Scientist: How does a helical binder grip a sheet where greasy side chains lie among charges and exposed backbone? The target is the RCK C-terminal domain of the putative transport protein YE1478 from Yersinia enterocolitica.

Its sequence is: KEVFDRDLLDMRIVTEEIVVKNSNAVGKRLSHLKLTDHGCFLNRVIRSQIEMPIDDNVVLNKGDVLQVSGDARRVKSVAEKIGF

The starting minibinder, of 85 residues, is: SRVERAYKRYKKMVKDLLKILKEVKDKSFRRGIKRFLKDLEEEFQRAVKEGKSERELLAILNNAMENVEKIGRIVLEKLARERAQ

The two are predicted to dock like this:
């Protein structure tokens, strides 16, 4: 019978700043990322050092900074999809 | 029991957080917070169903409360940013 402490690995909320670089994210609407479906949430978007209004229709530019929070593992996954 | 007392404390923290969260206008942000909180609750309930020890359950609840505290700071910062706009 297998019993792993891995299932006791607790969720750990983190906040990360992710620079939009991935060609699959550049040019897409913010809603395309589906952050809430991934267990993440967006605190703010910074473009050219100015905080942008959050709107589902905002189109992501290369170099936009997304401040994303969520479970560490999920935020890491999102960061890999957006920033690389 | 110690688990019952910890769970009640954790649930009160969540309830208080949700009251503050209602003042945040960003709907997507609110949904994300609620999803995270739901996942915390499910982790605990799963551990109970699996028969985890008192020590393990308390560790899960203590971690959950630490997450709720951090979420509280995130929510307050978000609300402050909204009110400044």
């Amino acid at each position: 019978k297998e019993v792993f402490d891995r299932d006791l690995l607790d969720m750990r909320i983190v906040t990360e700043e992710i620079v939009v670089k991935n060609s699959n994210a550049v040019g897409k609407r913010l809603s395309h990322l589906k952050l809430t479906d991934h267990g993440c949430f967006l605190n703010r978007v910074i473009r050219s050092q100015i905080e942008m209004p959050i709107d589902d229709n905002v189109v992501l530019n290369k170099g936009d900074v997304l401040q994303v929070s969520g479970d560490a593992r999920r935020v890491k996954s999102v960061a890999e999809k957006i920033g690389f | 029991s110690r688990v019952e007392r910890a769970y009640k404390r954790y649930k009160k923290m969540v309830k208080d957080l949700l009251k503050i969260l209602k003042e945040v206008k960003d709907k997507s942000f609110r949904r994300g917070i609620k999803r995270f909180l739901k996942d915390l609750e499910e982790e605990f309930q799963r551990a109970v169903k699996e028969g985890k020890s008192e020590r393990e359950l308390l560790a899960i609840l203590n971690n959950a409360m630490e997450n709720v505290e951090k979420i509280g700071r995130i929510v307050l910062e978000k609300l402050a940013r909204e009110r400044a706009q």

Colleague: All structures and binding changes here are computed predictions, not laboratory measurements. Residues are the binder's unless I label them as the target's. Initially, helix 2 lays F29 and I33 against target F41, and F36 against target M11 and I13. On helix 3, N63, N67 and K78 hydrogen-bond to target backbone.

Scientist: Call the best design so far the incumbent. True or false: F29I, I33W, D39A and N67R together cost binding.

Colleague: True, predicted binding falls sharply, leaving no reliable pose. The mutations alter side chains that touched target F41, M11 and I13, so none can be blamed alone.

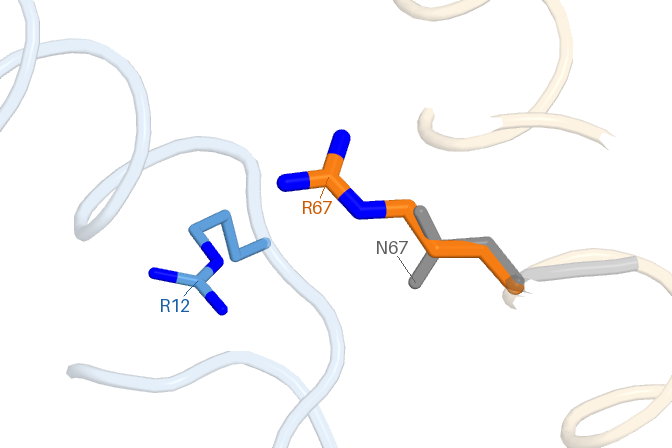
N67R near target R12, with the old binder overlaid on the new pose, the old side chain gray, the new orange and target residues blue. Only one of the repeated predictions is pictured each time, with dashes for its possible hydrogen bonds; the text follows the consensus of the predictions, so the two can differ.

Scientist: Does the F29Y, E43H mutant bind more tightly or more loosely?

Colleague: Neither; it is predicted to bind about as well, so the incumbent stays. Y29 adds a hydrogen bond to target N43, and H43 removes a like-charge pairing with target D10. Lost packing at D39 and I74 may offset that.

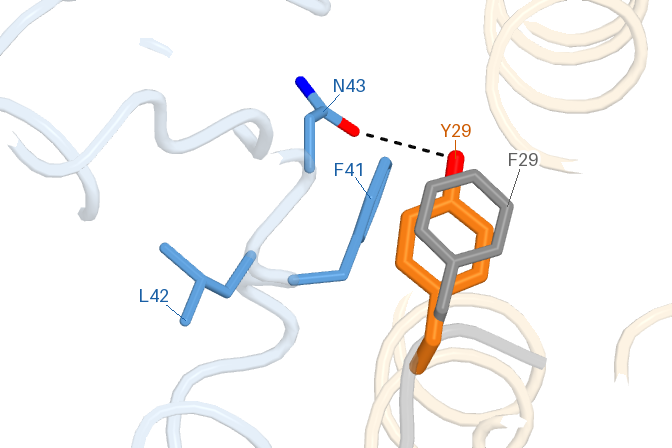
F29Y with target F41, L42 and N43.

Scientist: How do F36E and I74T affect the bound state?

Colleague: The modelled complex is greatly destabilised, and its arrangement is uncertain. Both original residues touched target I13, and polar replacements probably suit that greasy surface poorly.

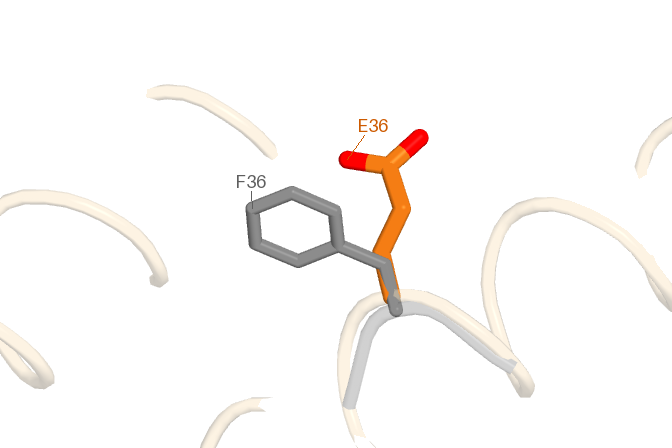
F36E, with the old binder overlaid on the new pose.

Scientist: Tell me whether the I33L, I60M mutant gains or loses affinity.

Colleague: It gains predicted affinity and becomes the incumbent. L33 still meets target F41, while M60 on helix 3 grazes target L8, where isoleucine had no steady partner. R35 also gains a hydrogen bond to target D37's backbone. Either mutation could be responsible.

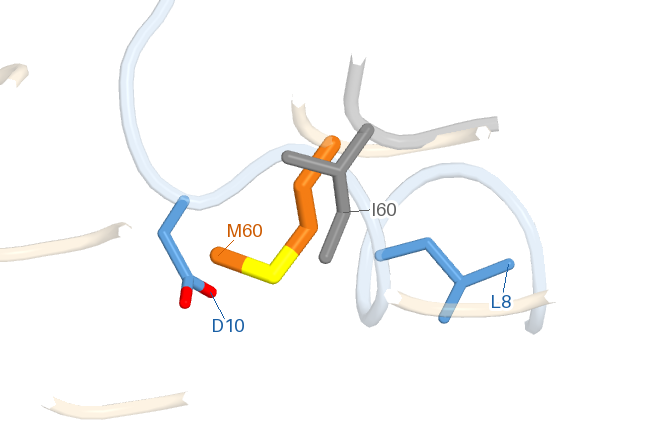
I60M with target L8 and D10.

Scientist: True or false: F29Y with D39F weakens binding.

Colleague: True, in the prediction, so both are dropped. F39 reaches target R74 as well as M11, but Y29 trades target F41 for I54, and R35 loses its backbone bond. Perhaps the added bulk displaces helix 2.

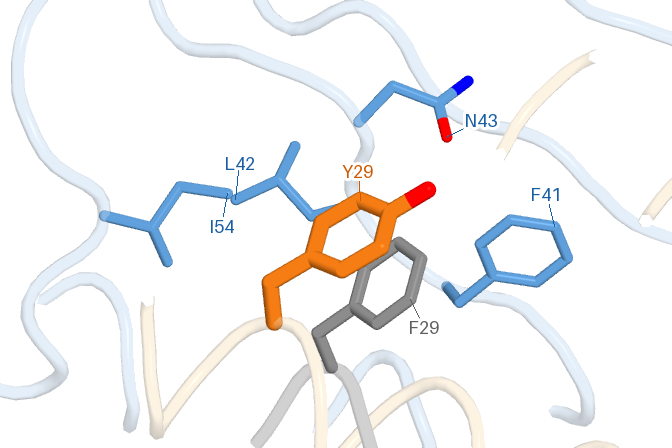
F29Y with target F41, L42, N43 and I54.

Scientist: Is binding tighter or looser with L33V?

Colleague: Neither; expected binding is similar, and leucine stays. Valine also reaches target F41, suggesting that a smaller aliphatic side chain suffices here.

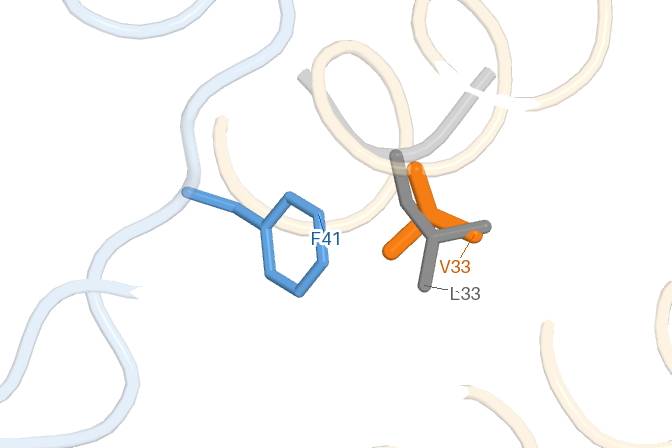
L33V with target F41.

Scientist: What does K78W do to the bound state?

Colleague: It severely destabilises the predicted complex. Lysine donated a hydrogen bond to target N43's backbone. A rigid indole may not fit there, though there is no dependable pose to check.

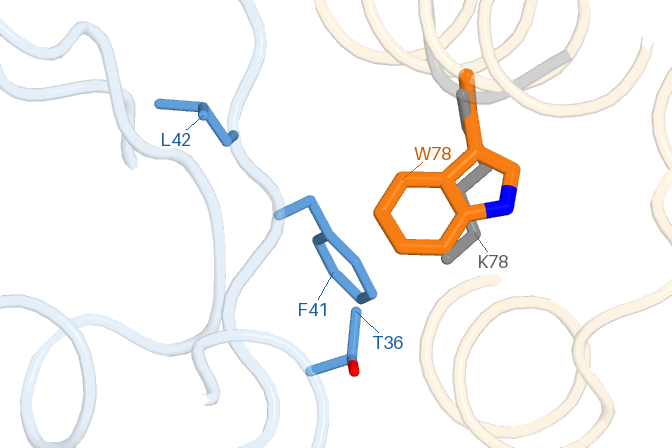
K78W near target T36, F41 and L42, with the old binder overlaid on the new pose.

Scientist: Do F29L and F36Q gain or lose affinity?

Colleague: They lose a great deal of predicted affinity, and the binder's placement becomes unclear. Removing the rings that covered target F41, M11 and I13 plausibly strips away the main hydrophobic anchors.

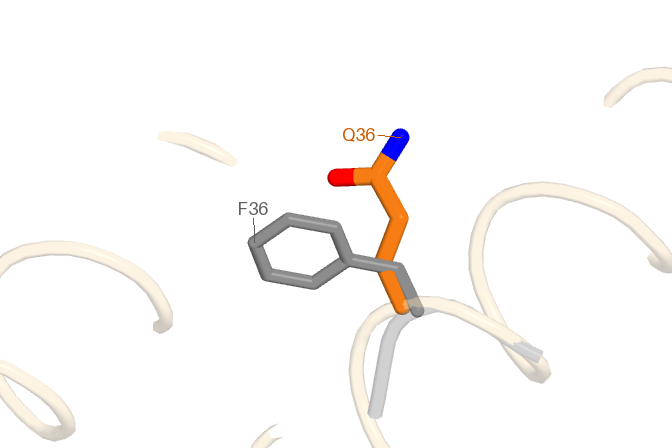
F36Q, with the old binder overlaid on the new pose.

Scientist: True or false: N63F costs some binding.

Colleague: False; computed binding is retained, and the incumbent stands. N63 by now only brushes target L8 and L9. Phenylalanine rests against both and target R12, yet the extra contact brings no clear benefit.

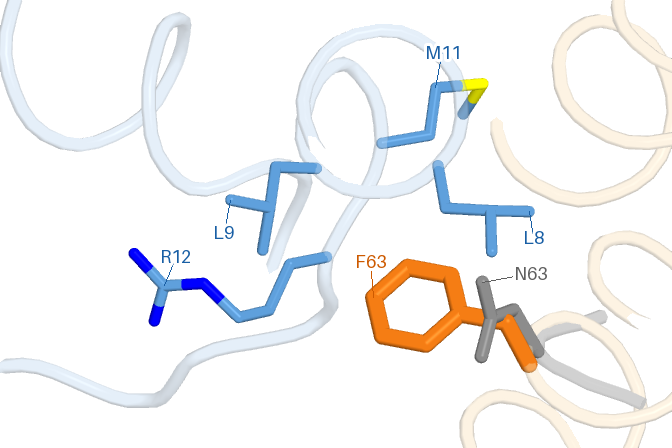
N63F with target L8, L9, M11 and R12.

Scientist: Does the E43N mutant hold on more tightly or more loosely?

Colleague: Slightly more tightly, by prediction, making it the incumbent. Glutamate on helix 2 lay against target M11, whereas asparagine just skims target L9 and M11. Removing negative charge near target D10 may help, although E43H gave no gain alongside F29Y.

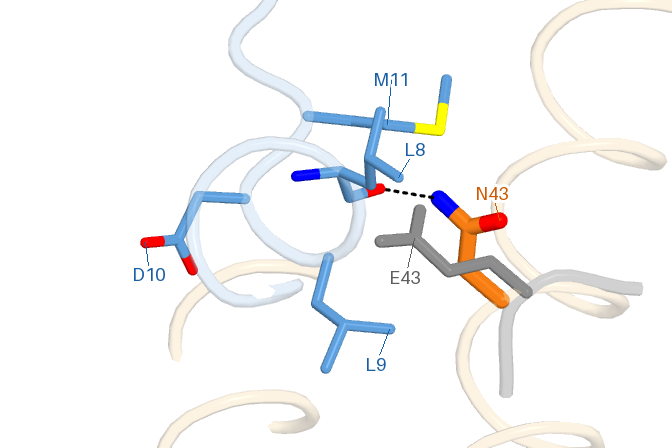
E43N with target L8, L9, D10 and M11.

Scientist: How would you characterise the impact of D26Q, F29N, I74L and Q85D?

Colleague: The modelled bound state is strongly destabilised. The pose shifts: N29 still touches target F41, but L33 lets go of it, and L74 makes little contact. In the loops, Q26 gains a backbone bond to target I54, while D85 loses glutamine's bond to target E51. The missing ring is one suspect among several.

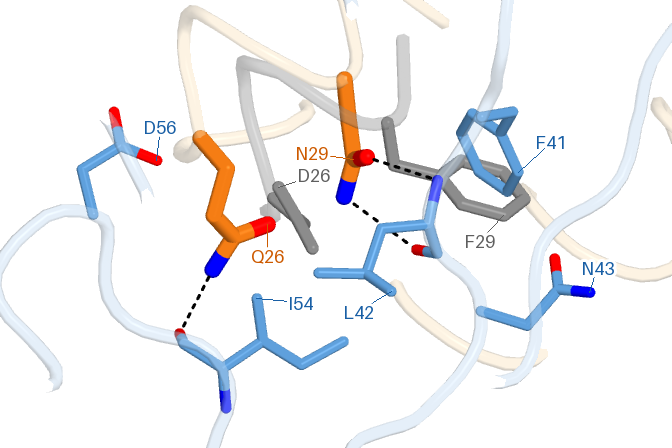
F29N and D26Q with target F41, L42, N43, I54 and D56.

Scientist: Does affinity rise or fall with R31S and F36V?

Colleague: Predicted affinity falls. S31 hardly reaches target T36, which arginine leaned on. V36 keeps target M11 and picks up F41 but gives up I13, G70 and D71, so it seems too short to span that patch.

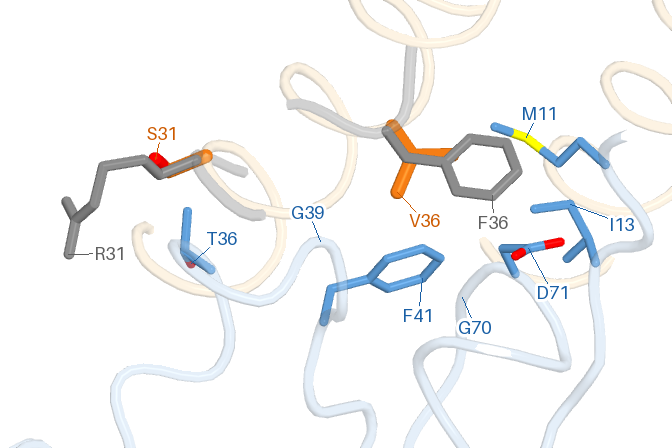
F36V and R31S with target M11, I13, T36, F41, G70 and D71.

Scientist: True or false: F29S alone costs binding.

Colleague: True, and the predicted loss is large. Serine still touches target F41 but loses target N43, and R31 and R35 lose contacts too. This isolates position 29 and suggests that its ring helps seat helix 2.

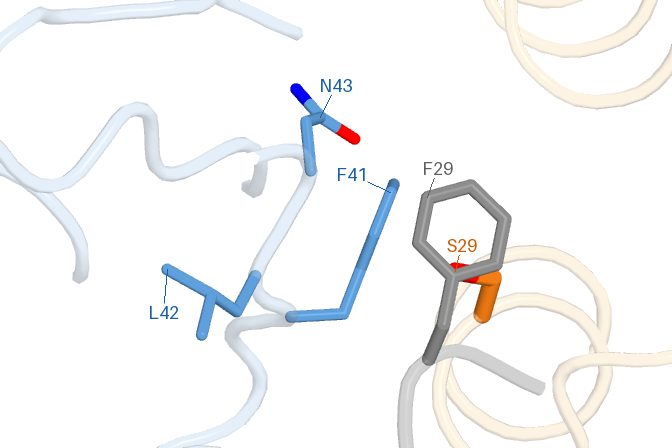
F29S with target F41, L42 and N43.

Scientist: Tighter or looser with S28N, F29Y, L33V and L40A?

Colleague: Tighter, as modelled, and this becomes the incumbent. N28 turns serine's glancing contacts into packing against target T36 and a hydrogen bond to target D56. Y29 keeps target F41 and bonds to target N43. V33 also holds target F41, while A40 largely withdraws from target M11, and K78 loses its backbone bond. The new polar contacts may help, but no mutation earns the credit alone.

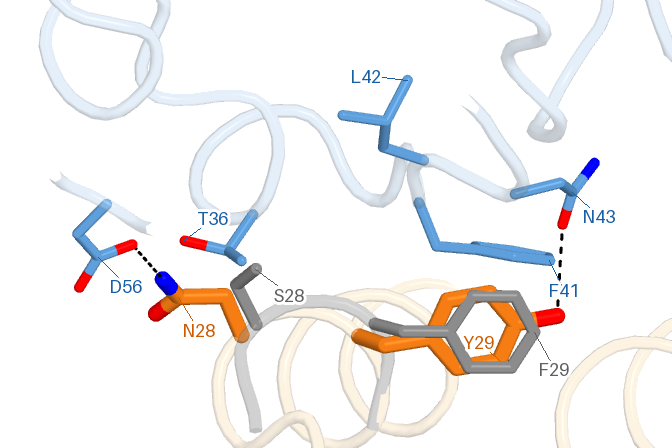
F29Y and S28N with target T36, F41, L42, N43 and D56.

Scientist: How does the bound state respond to D39L, N43H, N63R and K70A?

Colleague: Its predicted stability is about the same, so none is kept. L39 and H43 meet target M11, though the bond from binder N43 to target D10 goes. R63 moves its backbone bond from target M11 to L8 but nears the positive target R12, and A70 scarcely reaches target I13. Gains and losses may cancel.

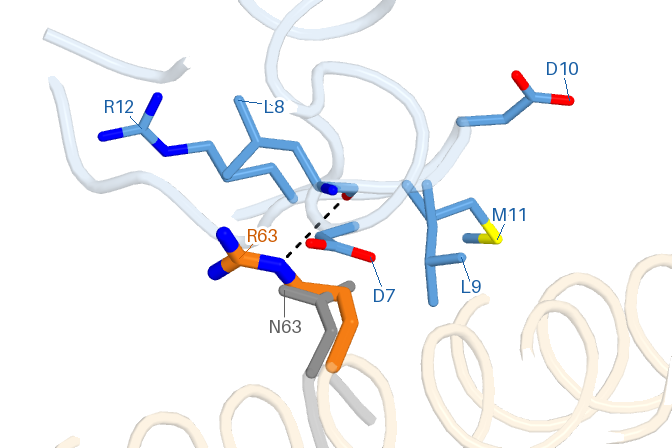
N63R with target L8, L9, M11 and R12.

Scientist: Tell me whether R55Y with K78M gains or loses affinity.

Colleague: Neither; computed affinity is essentially unchanged, and the incumbent remains. Position 55 makes no lasting contact either way. M78, like lysine in this incumbent, merely brushes target L42, N43 and I54. Tryptophan's earlier trouble may therefore have been bulk more than lost charge.

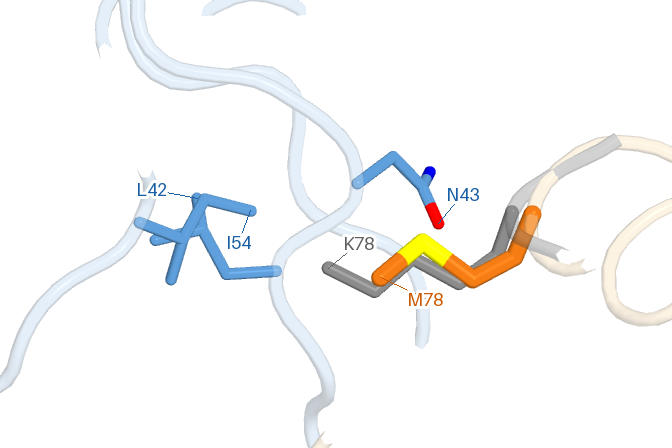
K78M with target L42, N43 and I54.

Scientist: True or false: F36L sacrifices binding.

Colleague: True, predicted binding drops. Leucine keeps target M11, I13 and G70 but exchanges D71 for G39, and N67 loses its bond to target I13's backbone. Being hydrophobic is apparently not enough; the ring's size or flatness seems to matter.

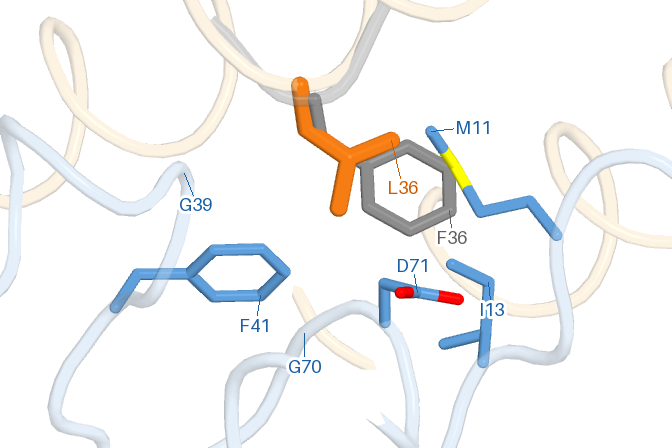
F36L with target M11, I13, G39, G70 and D71.

Scientist: Which design comes out best overall?

Colleague: The one carrying S28N, F29Y, I33V, L40A, E43N and I60M, which is predicted to bind far better than the start: SRVERAYKRYKKMVKDLLKILKEVKDKNYRRGVKRFLKDAEENFQRAVKEGKSERELLAMLNNAMENVEKIGRIVLEKLARERAQ

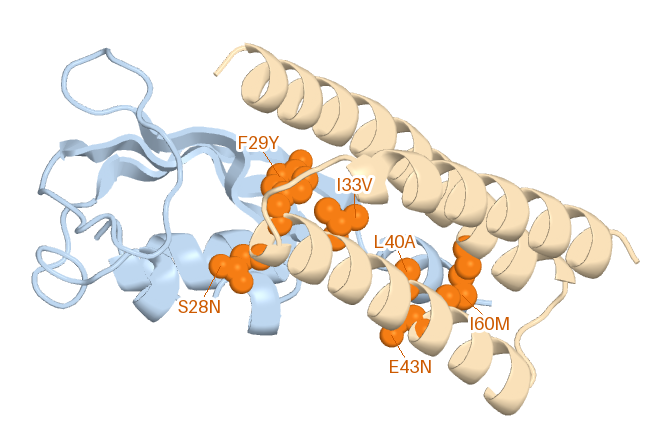
The final complex, with the target pale blue, the binder pale orange and side chains that differ from the start as orange spheres.

Scientist: What does this target want from a binder?

Colleague: The predictions favor two aromatic anchors on helix 2: phenylalanine at 36 over target M11, I13, G70 and D71, and phenylalanine or tyrosine at 29 against target F41 and N43. Between them, a modest aliphatic residue at 33 suffices.

Around that core, the favored design has asparagines at 28 and 43 facing target D56 and D10, and hydrogen bonds from R35 and N67 to target backbone, though of these only position 43 is tested alone. Position 63 is tolerant. The predictions argue against small polar residues at 29, smaller or polar replacements at 36, and tryptophan at 78.